# Nanobody replacements against a Sphingomonas PilZ domain-containing protein

The target is a PilZ domain-containing protein from Sphingomonas, possibly a single domain of it: MNPIDHETNDARFGRFAQTDRRANPRTPTALTATIRASGEVRRIKGEVADVSVEGCKVFTWGLHEGDEVWVAIAHLSPMPATVVWSREGVVGLRFKNPLHQSTVTHLGFL

Starting nanobody, numbered sequentially along the chain: QWQLVESGGGLVQAGGSLRLSCTASGFTVSDYMIGWYRQTAGNEREWVAFIDDDGYTGYADSVKGRFTISRDNAKNTVYLQMNSLKPEDTAVYYCATIVVVRGRPGLYWGQGTPVTVSS

Computed backbone of the complex, before any changes:
Amino acid sequence: MNPIDHETNDARFGRFAQTDRRANPRTPTALTATIRASGEVRRIKGEVADVSVEGCKVFTWGLHEGDEVWVAIAHLSPMPATVVWSREGVVGLRFKNPLHQSTVTHLGFL
Amino acid sequence: QWQLVESGGGLVQAGGSLRLSCTASGFTVSDYMIGWYRQTAGNEREWVAFIDDDGYTGYADSVKGRFTISRDNAKNTVYLQMNSLKPEDTAVYYCATIVVVRGRPGLYWGQGTPVTVSS
Repeated sequence: MNPIDHETNDARFGRFAQTDRRANPRTPTALTATIRASGEVRRIKGEVADVSVEGCKVFTWGLHEGDEVWVAIAHLSPMPATVVWSREGVVGLRFKNPLHQSTVTHLGFL
Repeated sequence: QWQLVESGGGLVQAGGSLRLSCTASGFTVSDYMIGWYRQTAGNEREWVAFIDDDGYTGYADSVKGRFTISRDNAKNTVYLQMNSLKPEDTAVYYCATIVVVRGRPGLYWGQGTPVTVSS
């Protein structure tokens, strides 16, 4: 359990509120993700901000644009994705194979 | 109220060393990913290093082999040991954590500590 889950003073959050204009609806979620670069054993953890059928945002460090990764959101099996942008502690991932909308809806209830 | 407070910055000659501290209050530092960023005037913040809750670390290419991030849980503090400093390491250094507030993740920053490396 993470004690910082309580409401805190958010005056110090960075670029938290930028609007994403992608075509698909995004479900705002606070899910844990595990990410591994292709060919590596070591994993990186992150917090998922948004999920759509085509991709997600993950708050994490150590990834760069163009990286090919395997991402496991919550308890889902790892899936291949590409880092399509990276800035200030957040990356955008595009899934190689789009998720079904029912999966995206399910993640929004977790 | 919880905070991150950086300290240990200052003026140092090229080739020298500094250790920066990031002390957390109001939460347990070992439960979170803690990262270091730095910023020069007129530029975006650059990620430097992180340590996660399991103790795994990562570094930007520009600092690998010179900087080491570590954690002292008894002092609720993360350190950035900076060795073989170069003038291009001159920046304001910030520590940050990834937090979830009302189900939304975001970054939470300290106030920063300035580092000047003179040639």

Every structure and every effect on binding described here is computed rather than measured.

## CDR3 and the target's aromatic residues

When you put A96W into the binder, predicted affinity falls sharply. A96 only grazes target W61, and the variant cannot be placed reliably on the target, so there may be no room for tryptophan. The starting design remains the baseline.

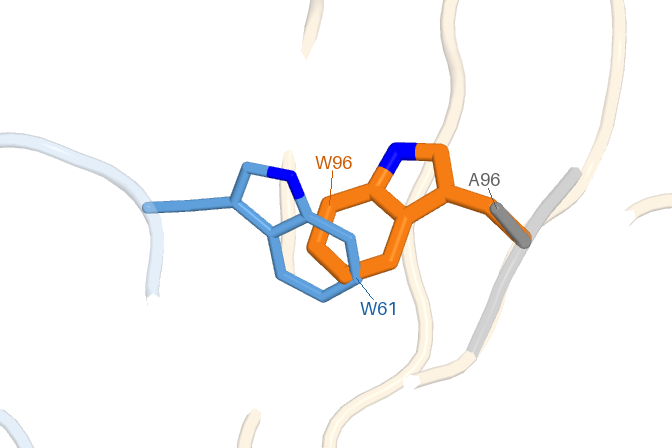
A96W near target W61, laid onto the earlier pose, with the old side chain gray, the new one orange and target residues blue. In every panel, a dashed line is a polar contact in that particular model; the text counts only contacts that most of the models share.

Of the two, the baseline and the G106Y variant, neither is predicted to bind better. Glycine brushes target F13 and F59, while tyrosine rests against F13. Binder Y108 also gains F13, but binder I98 loses target T60, so the changes may cancel. G106 stays.

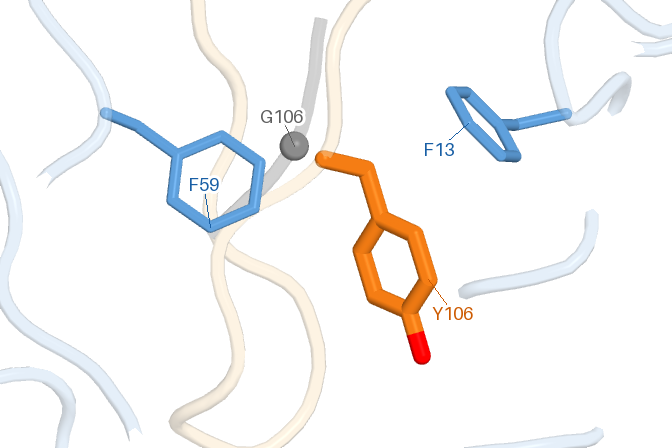
G106Y with target F13 and F59, the old binder laid onto the new pose.

Note on V100R/L107F: predicted binding goes up. V100 lies against target A30 and E47. In a shifted pose, R100 forms a salt bridge with E47, touches target I4 and hydrogen-bonds to the target backbone at T29, L31 and V48. F107 keeps leucine's contacts with target W61 and G89, adding F59, V90 and a backbone hydrogen bond to T8. Either replacement could account for the gain, and both enter the baseline.

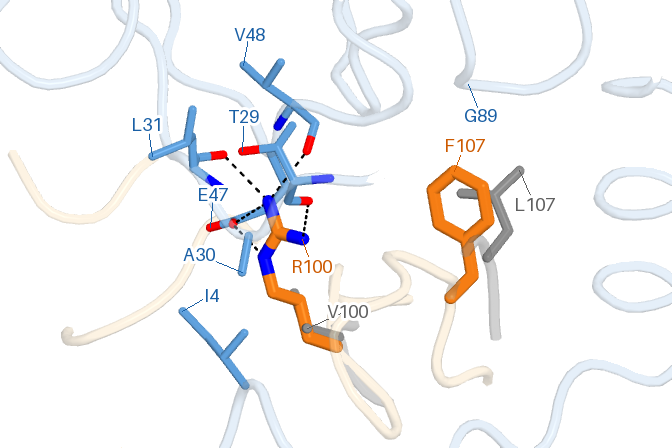
V100R/L107F with target I4, T29, A30, L31, E47, V48 and G89.

With Y108F in the binder, modelled affinity rises. The pose adjusts, and the ring moves from target N9 to F13. Without its hydroxyl, it plausibly suits that nonpolar neighbor better. F108 is carried forward.

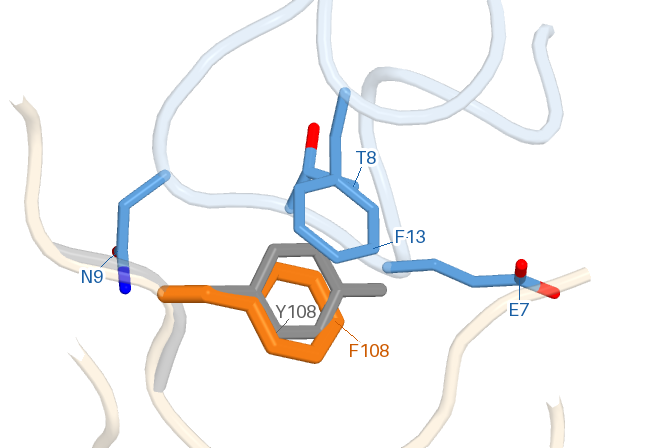
Y108F with target E7, T8, N9 and F13, the old binder laid onto the new pose.

Between the baseline and the V99R variant, the better predicted binder is the baseline. Arginine exchanges valine's packing against target F13 for a hydrogen bond to the backbone of target H6. The binder shifts, and its framework residues E44 and R45 let go of target E88, although other contacts form.

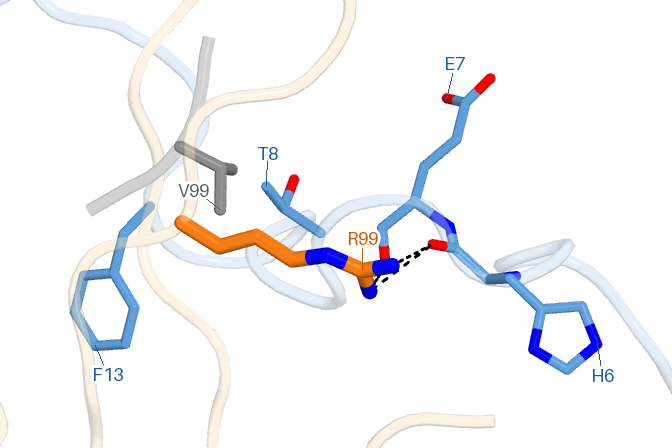
V99R with target H6, E7, T8 and F13.

Note on V99F: computed binding goes down. Phenylalanine loses target F13 and finds no lasting partner, and binder E44 and R45 again leave target E88. Both larger side chains move the pose, which suggests that compact valine helps seat the loop. V99 stays.

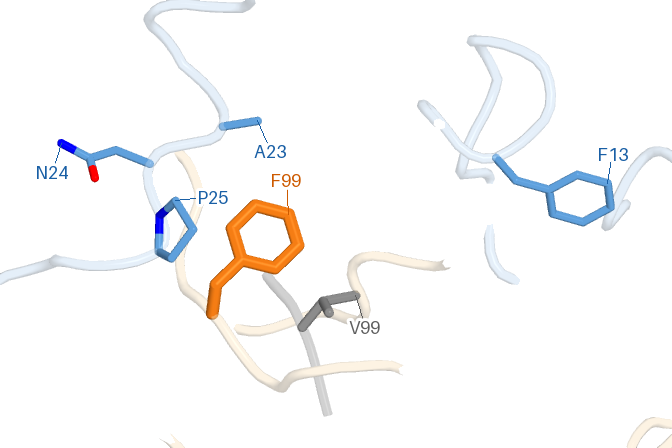
V99F with target F13, A23, N24 and P25.

## Around target W61

When you put G35P into CDR1, expected affinity drops steeply. Proline packs against target W61, which glycine only skims, but the pose changes and binder Y37 trades its own packing on W61 for hydrogen bonds. Proline restricts the backbone and lacks an amide hydrogen, so it may distort the strand. The baseline keeps G35.

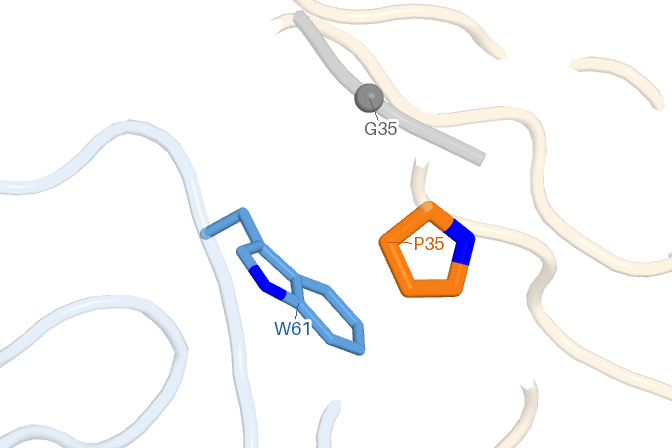
G35P beside target W61.

Of the baseline and the I98V variant, the baseline is predicted to bind better. I98, in CDR3, spans target E47, F59, T60 and W61. Valine, one carbon shorter, reaches only E47 and F59 in an altered pose. The extra reach appears useful, and I98 stays.

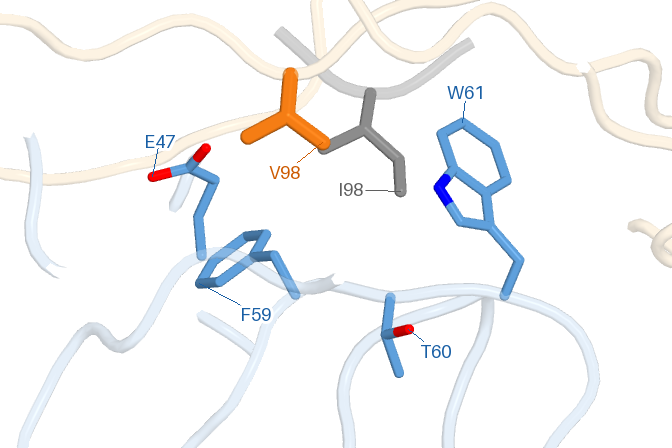
I98V with target E47, F59, T60 and W61.

## Near target R12 and R42

Note on R104M: predicted binding stays about level. Binder R104 sits near the like charge of target R12, while methionine makes no persistent contact. Removing that possible repulsion shifts the pose without evident benefit, so the baseline is unchanged.

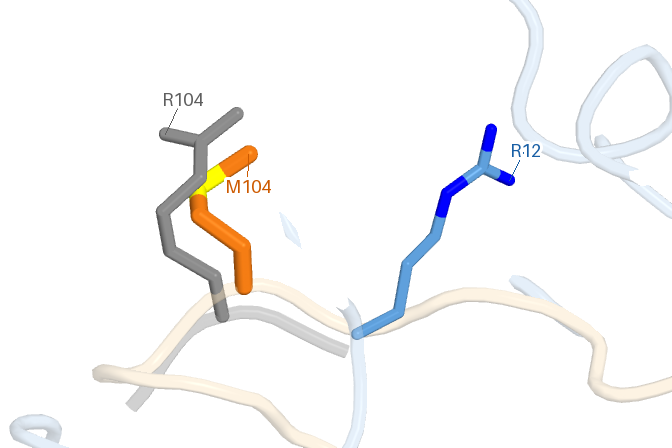
R104M near target R12.

Putting G58P/R104G into the binder lowers predicted affinity greatly. In the baseline, CDR2 residue G58 lightly touches target R42, and R104 lies near target R12. The variant has no dependable pose. Proline may strain CDR2, or glycine may loosen CDR3, but their effects cannot be separated. Neither is kept.

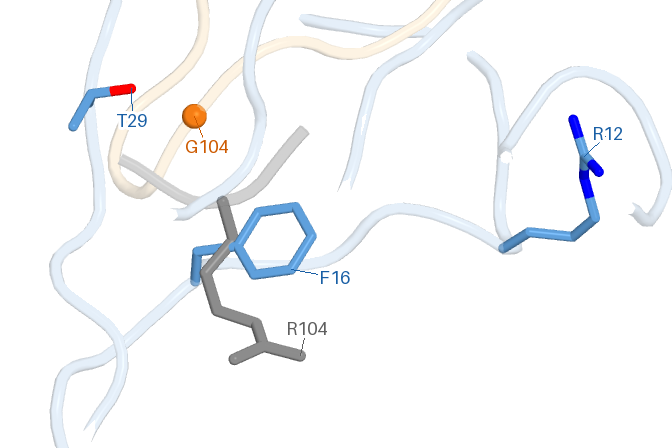
R104G with target R12, F16 and T29.

## CDR3 along the target's strands

Of the baseline and the F107Y variant, the baseline is by far the stronger predicted binder. Tyrosine retains the packing against target F59, W61, G89 and V90 and adds hydrogen bonds to the backbone of T60 and G89. However, the pose moves and binder R45 loses its salt bridge to target E88. Accommodating the hydroxyl may cost more than its bonds return.

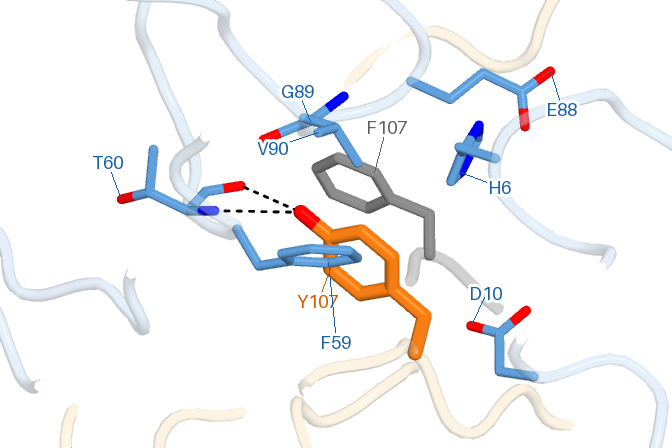
F107Y with target residues including F59, T60, E88, G89 and V90.

Note on R100K: modelled binding falls a long way. Lysine preserves the salt bridge to target E47 but loses the hydrogen bonds to the target backbone at T29, L31 and V48. As the pose shifts, binder F108 also leaves target F13. Charge alone seems insufficient, since arginine's flat guanidinium group also donates hydrogen bonds over a wider span. R100 stays.

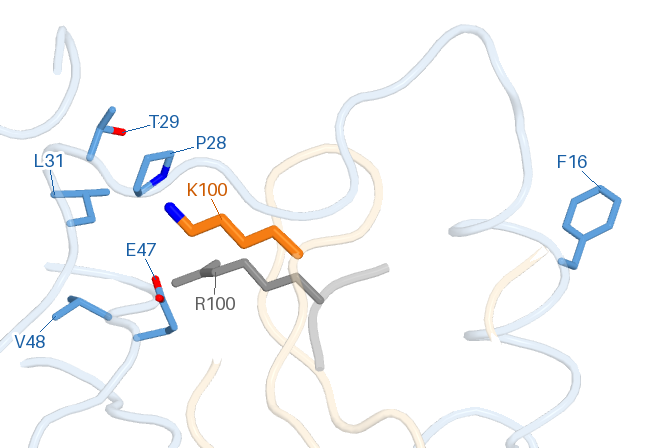
R100K with target F16, P28, T29, L31, E47 and V48.

When you put F107R into the binder, expected affinity falls heavily, and no reliable pose emerges. F107 sits among target F59, W61, G89 and V90, a largely nonpolar patch that probably accommodates a charge poorly. The baseline keeps phenylalanine.

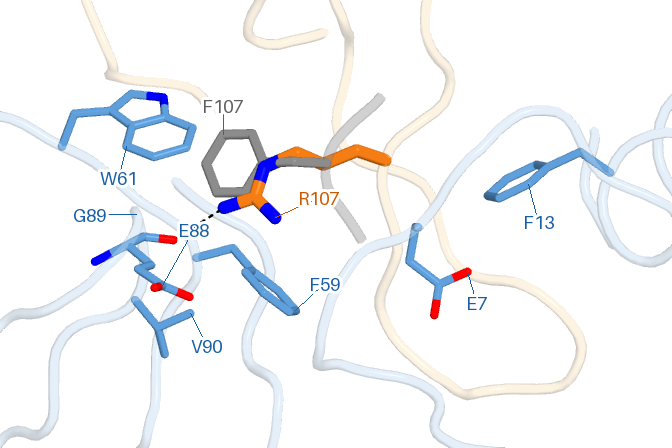
F107R with target residues including F59, W61, E88, G89 and V90.

Between the current baseline and its A96W variant, the prediction strongly favors the baseline. Alanine again just touches target W61, and tryptophan again leaves the pose unresolved. The same result in both backgrounds supports the idea that space is tight here.

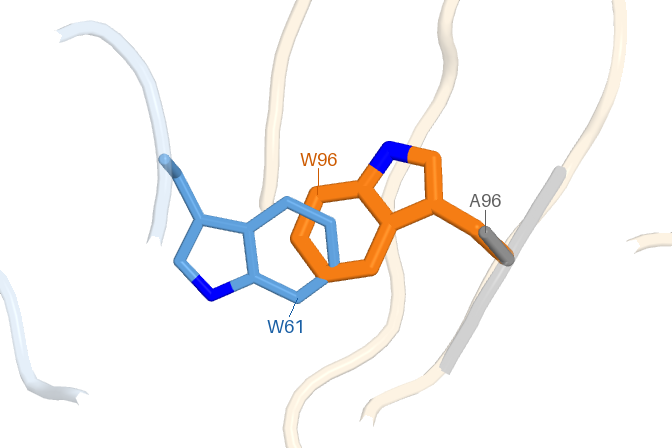
A96W near target W61, the variant laid onto the earlier design's pose.

## Across the CDR loops

Note on Y59T: computed binding is essentially unchanged. Neither side chain at this CDR2 position contacts the target consistently. A salt bridge appears between binder E44 and target R87 without a clear benefit, and the baseline retains Y59.

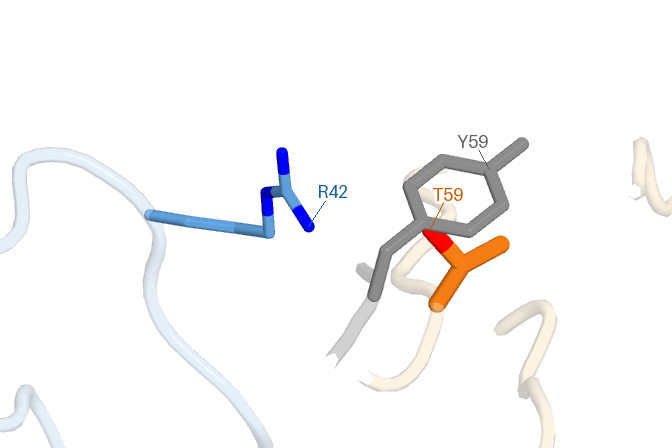
Y59T with target R42.

With I98K/V101W in the binder, predicted affinity plunges. In the baseline, I98 lies across target E47, F59, T60 and W61, and V101 touches target F16. The variant cannot be placed with confidence. A charge beside the aromatic rings, tryptophan's bulk or both could be responsible, and neither replacement is kept.

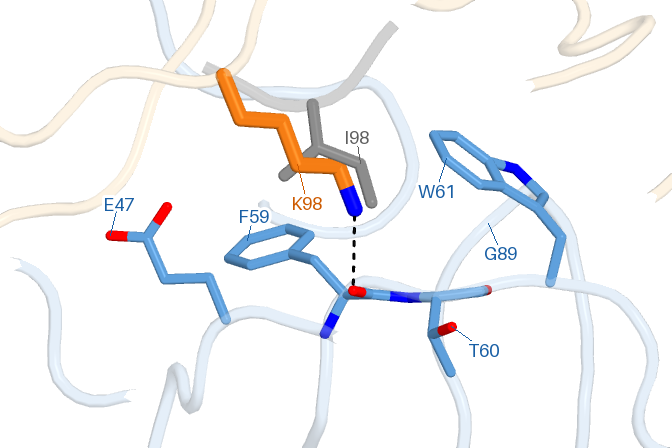
I98K with target E47, F59, T60, W61 and G89.

Of the two, the baseline and the M33A variant, the better predicted binder is the variant. M33, in CDR1, contacts target K45 and W61, whereas alanine keeps only W61. Elsewhere, binder E44 gains packing and a salt bridge with target R87. That bridge also appears with Y59T, so the contacts do not fully explain the gain, though a smaller side chain may ease crowding. A33 joins the baseline.

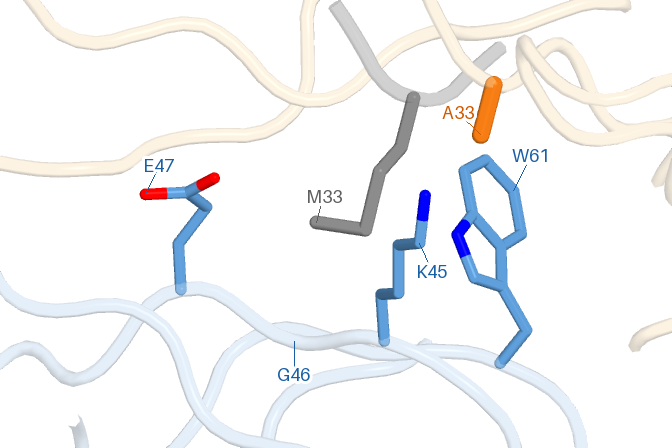
M33A with target K45, G46, E47 and W61.

Note on R100V/F108Y: predicted binding goes down steeply, and the pose becomes uncertain. These reversions remove the arginine that bonds to target E47 and the nearby backbone, along with the phenylalanine resting on target F13. The loss agrees with the earlier results at both positions, but cannot be divided between them. The baseline stands.

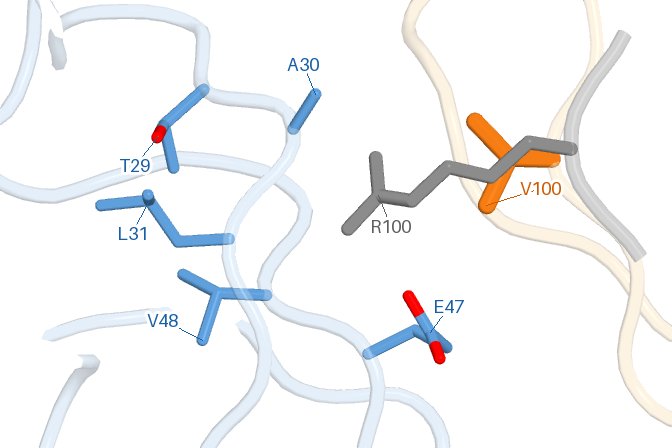
R100V with target T29, A30, L31, E47 and V48, the variant laid onto the earlier pose.

## The whole interface

The best design carries M33A/V100R/L107F/Y108F. Its interface is confidently modelled, and it is predicted to bind far better than the starting nanobody.

Final sequence: QWQLVESGGGLVQAGGSLRLSCTASGFTVSDYAIGWYRQTAGNEREWVAFIDDDGYTGYADSVKGRFTISRDNAKNTVYLQMNSLKPEDTAVYYCATIVRVRGRPGFFWGQGTPVTVSS

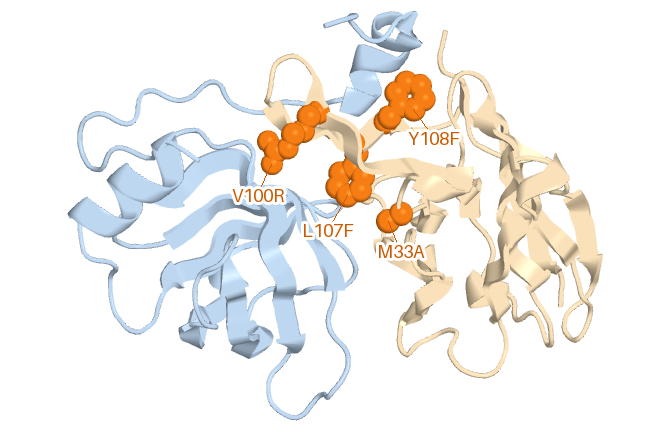
The whole final complex, with the target pale blue, the binder pale orange and the side chains that differ from the start as orange spheres.

Against this target, the predictions favor a CDR3 that combines a polar anchor with nonpolar packing. Arginine at binder position 100 pairs with target E47 and bonds to the target backbone at T29, L31 and V48. Isoleucine at 98 and phenylalanine at 107 cover target F59 and W61, while phenylalanine at 108 meets target F13. Small binder residues are preferred near W61, namely A33, G35 and A96, as is compact valine at 99.

Other contacts surround this core, though no replacement tests them. Binder Y37, W47 and F50 gather around target W61, binder D53 and D54 pair with target K45, and binder E44 and R45 pair with target R87 and E88.

The predictions disfavor bulk at binder positions 96 and 99, proline at 35, a shorter side chain at 98, lysine at 100, a hydroxyl at 107 or 108, and a positive charge at 107. They also suggest that a new hydrogen bond is worth little if the binder must shift away from established contacts to make it.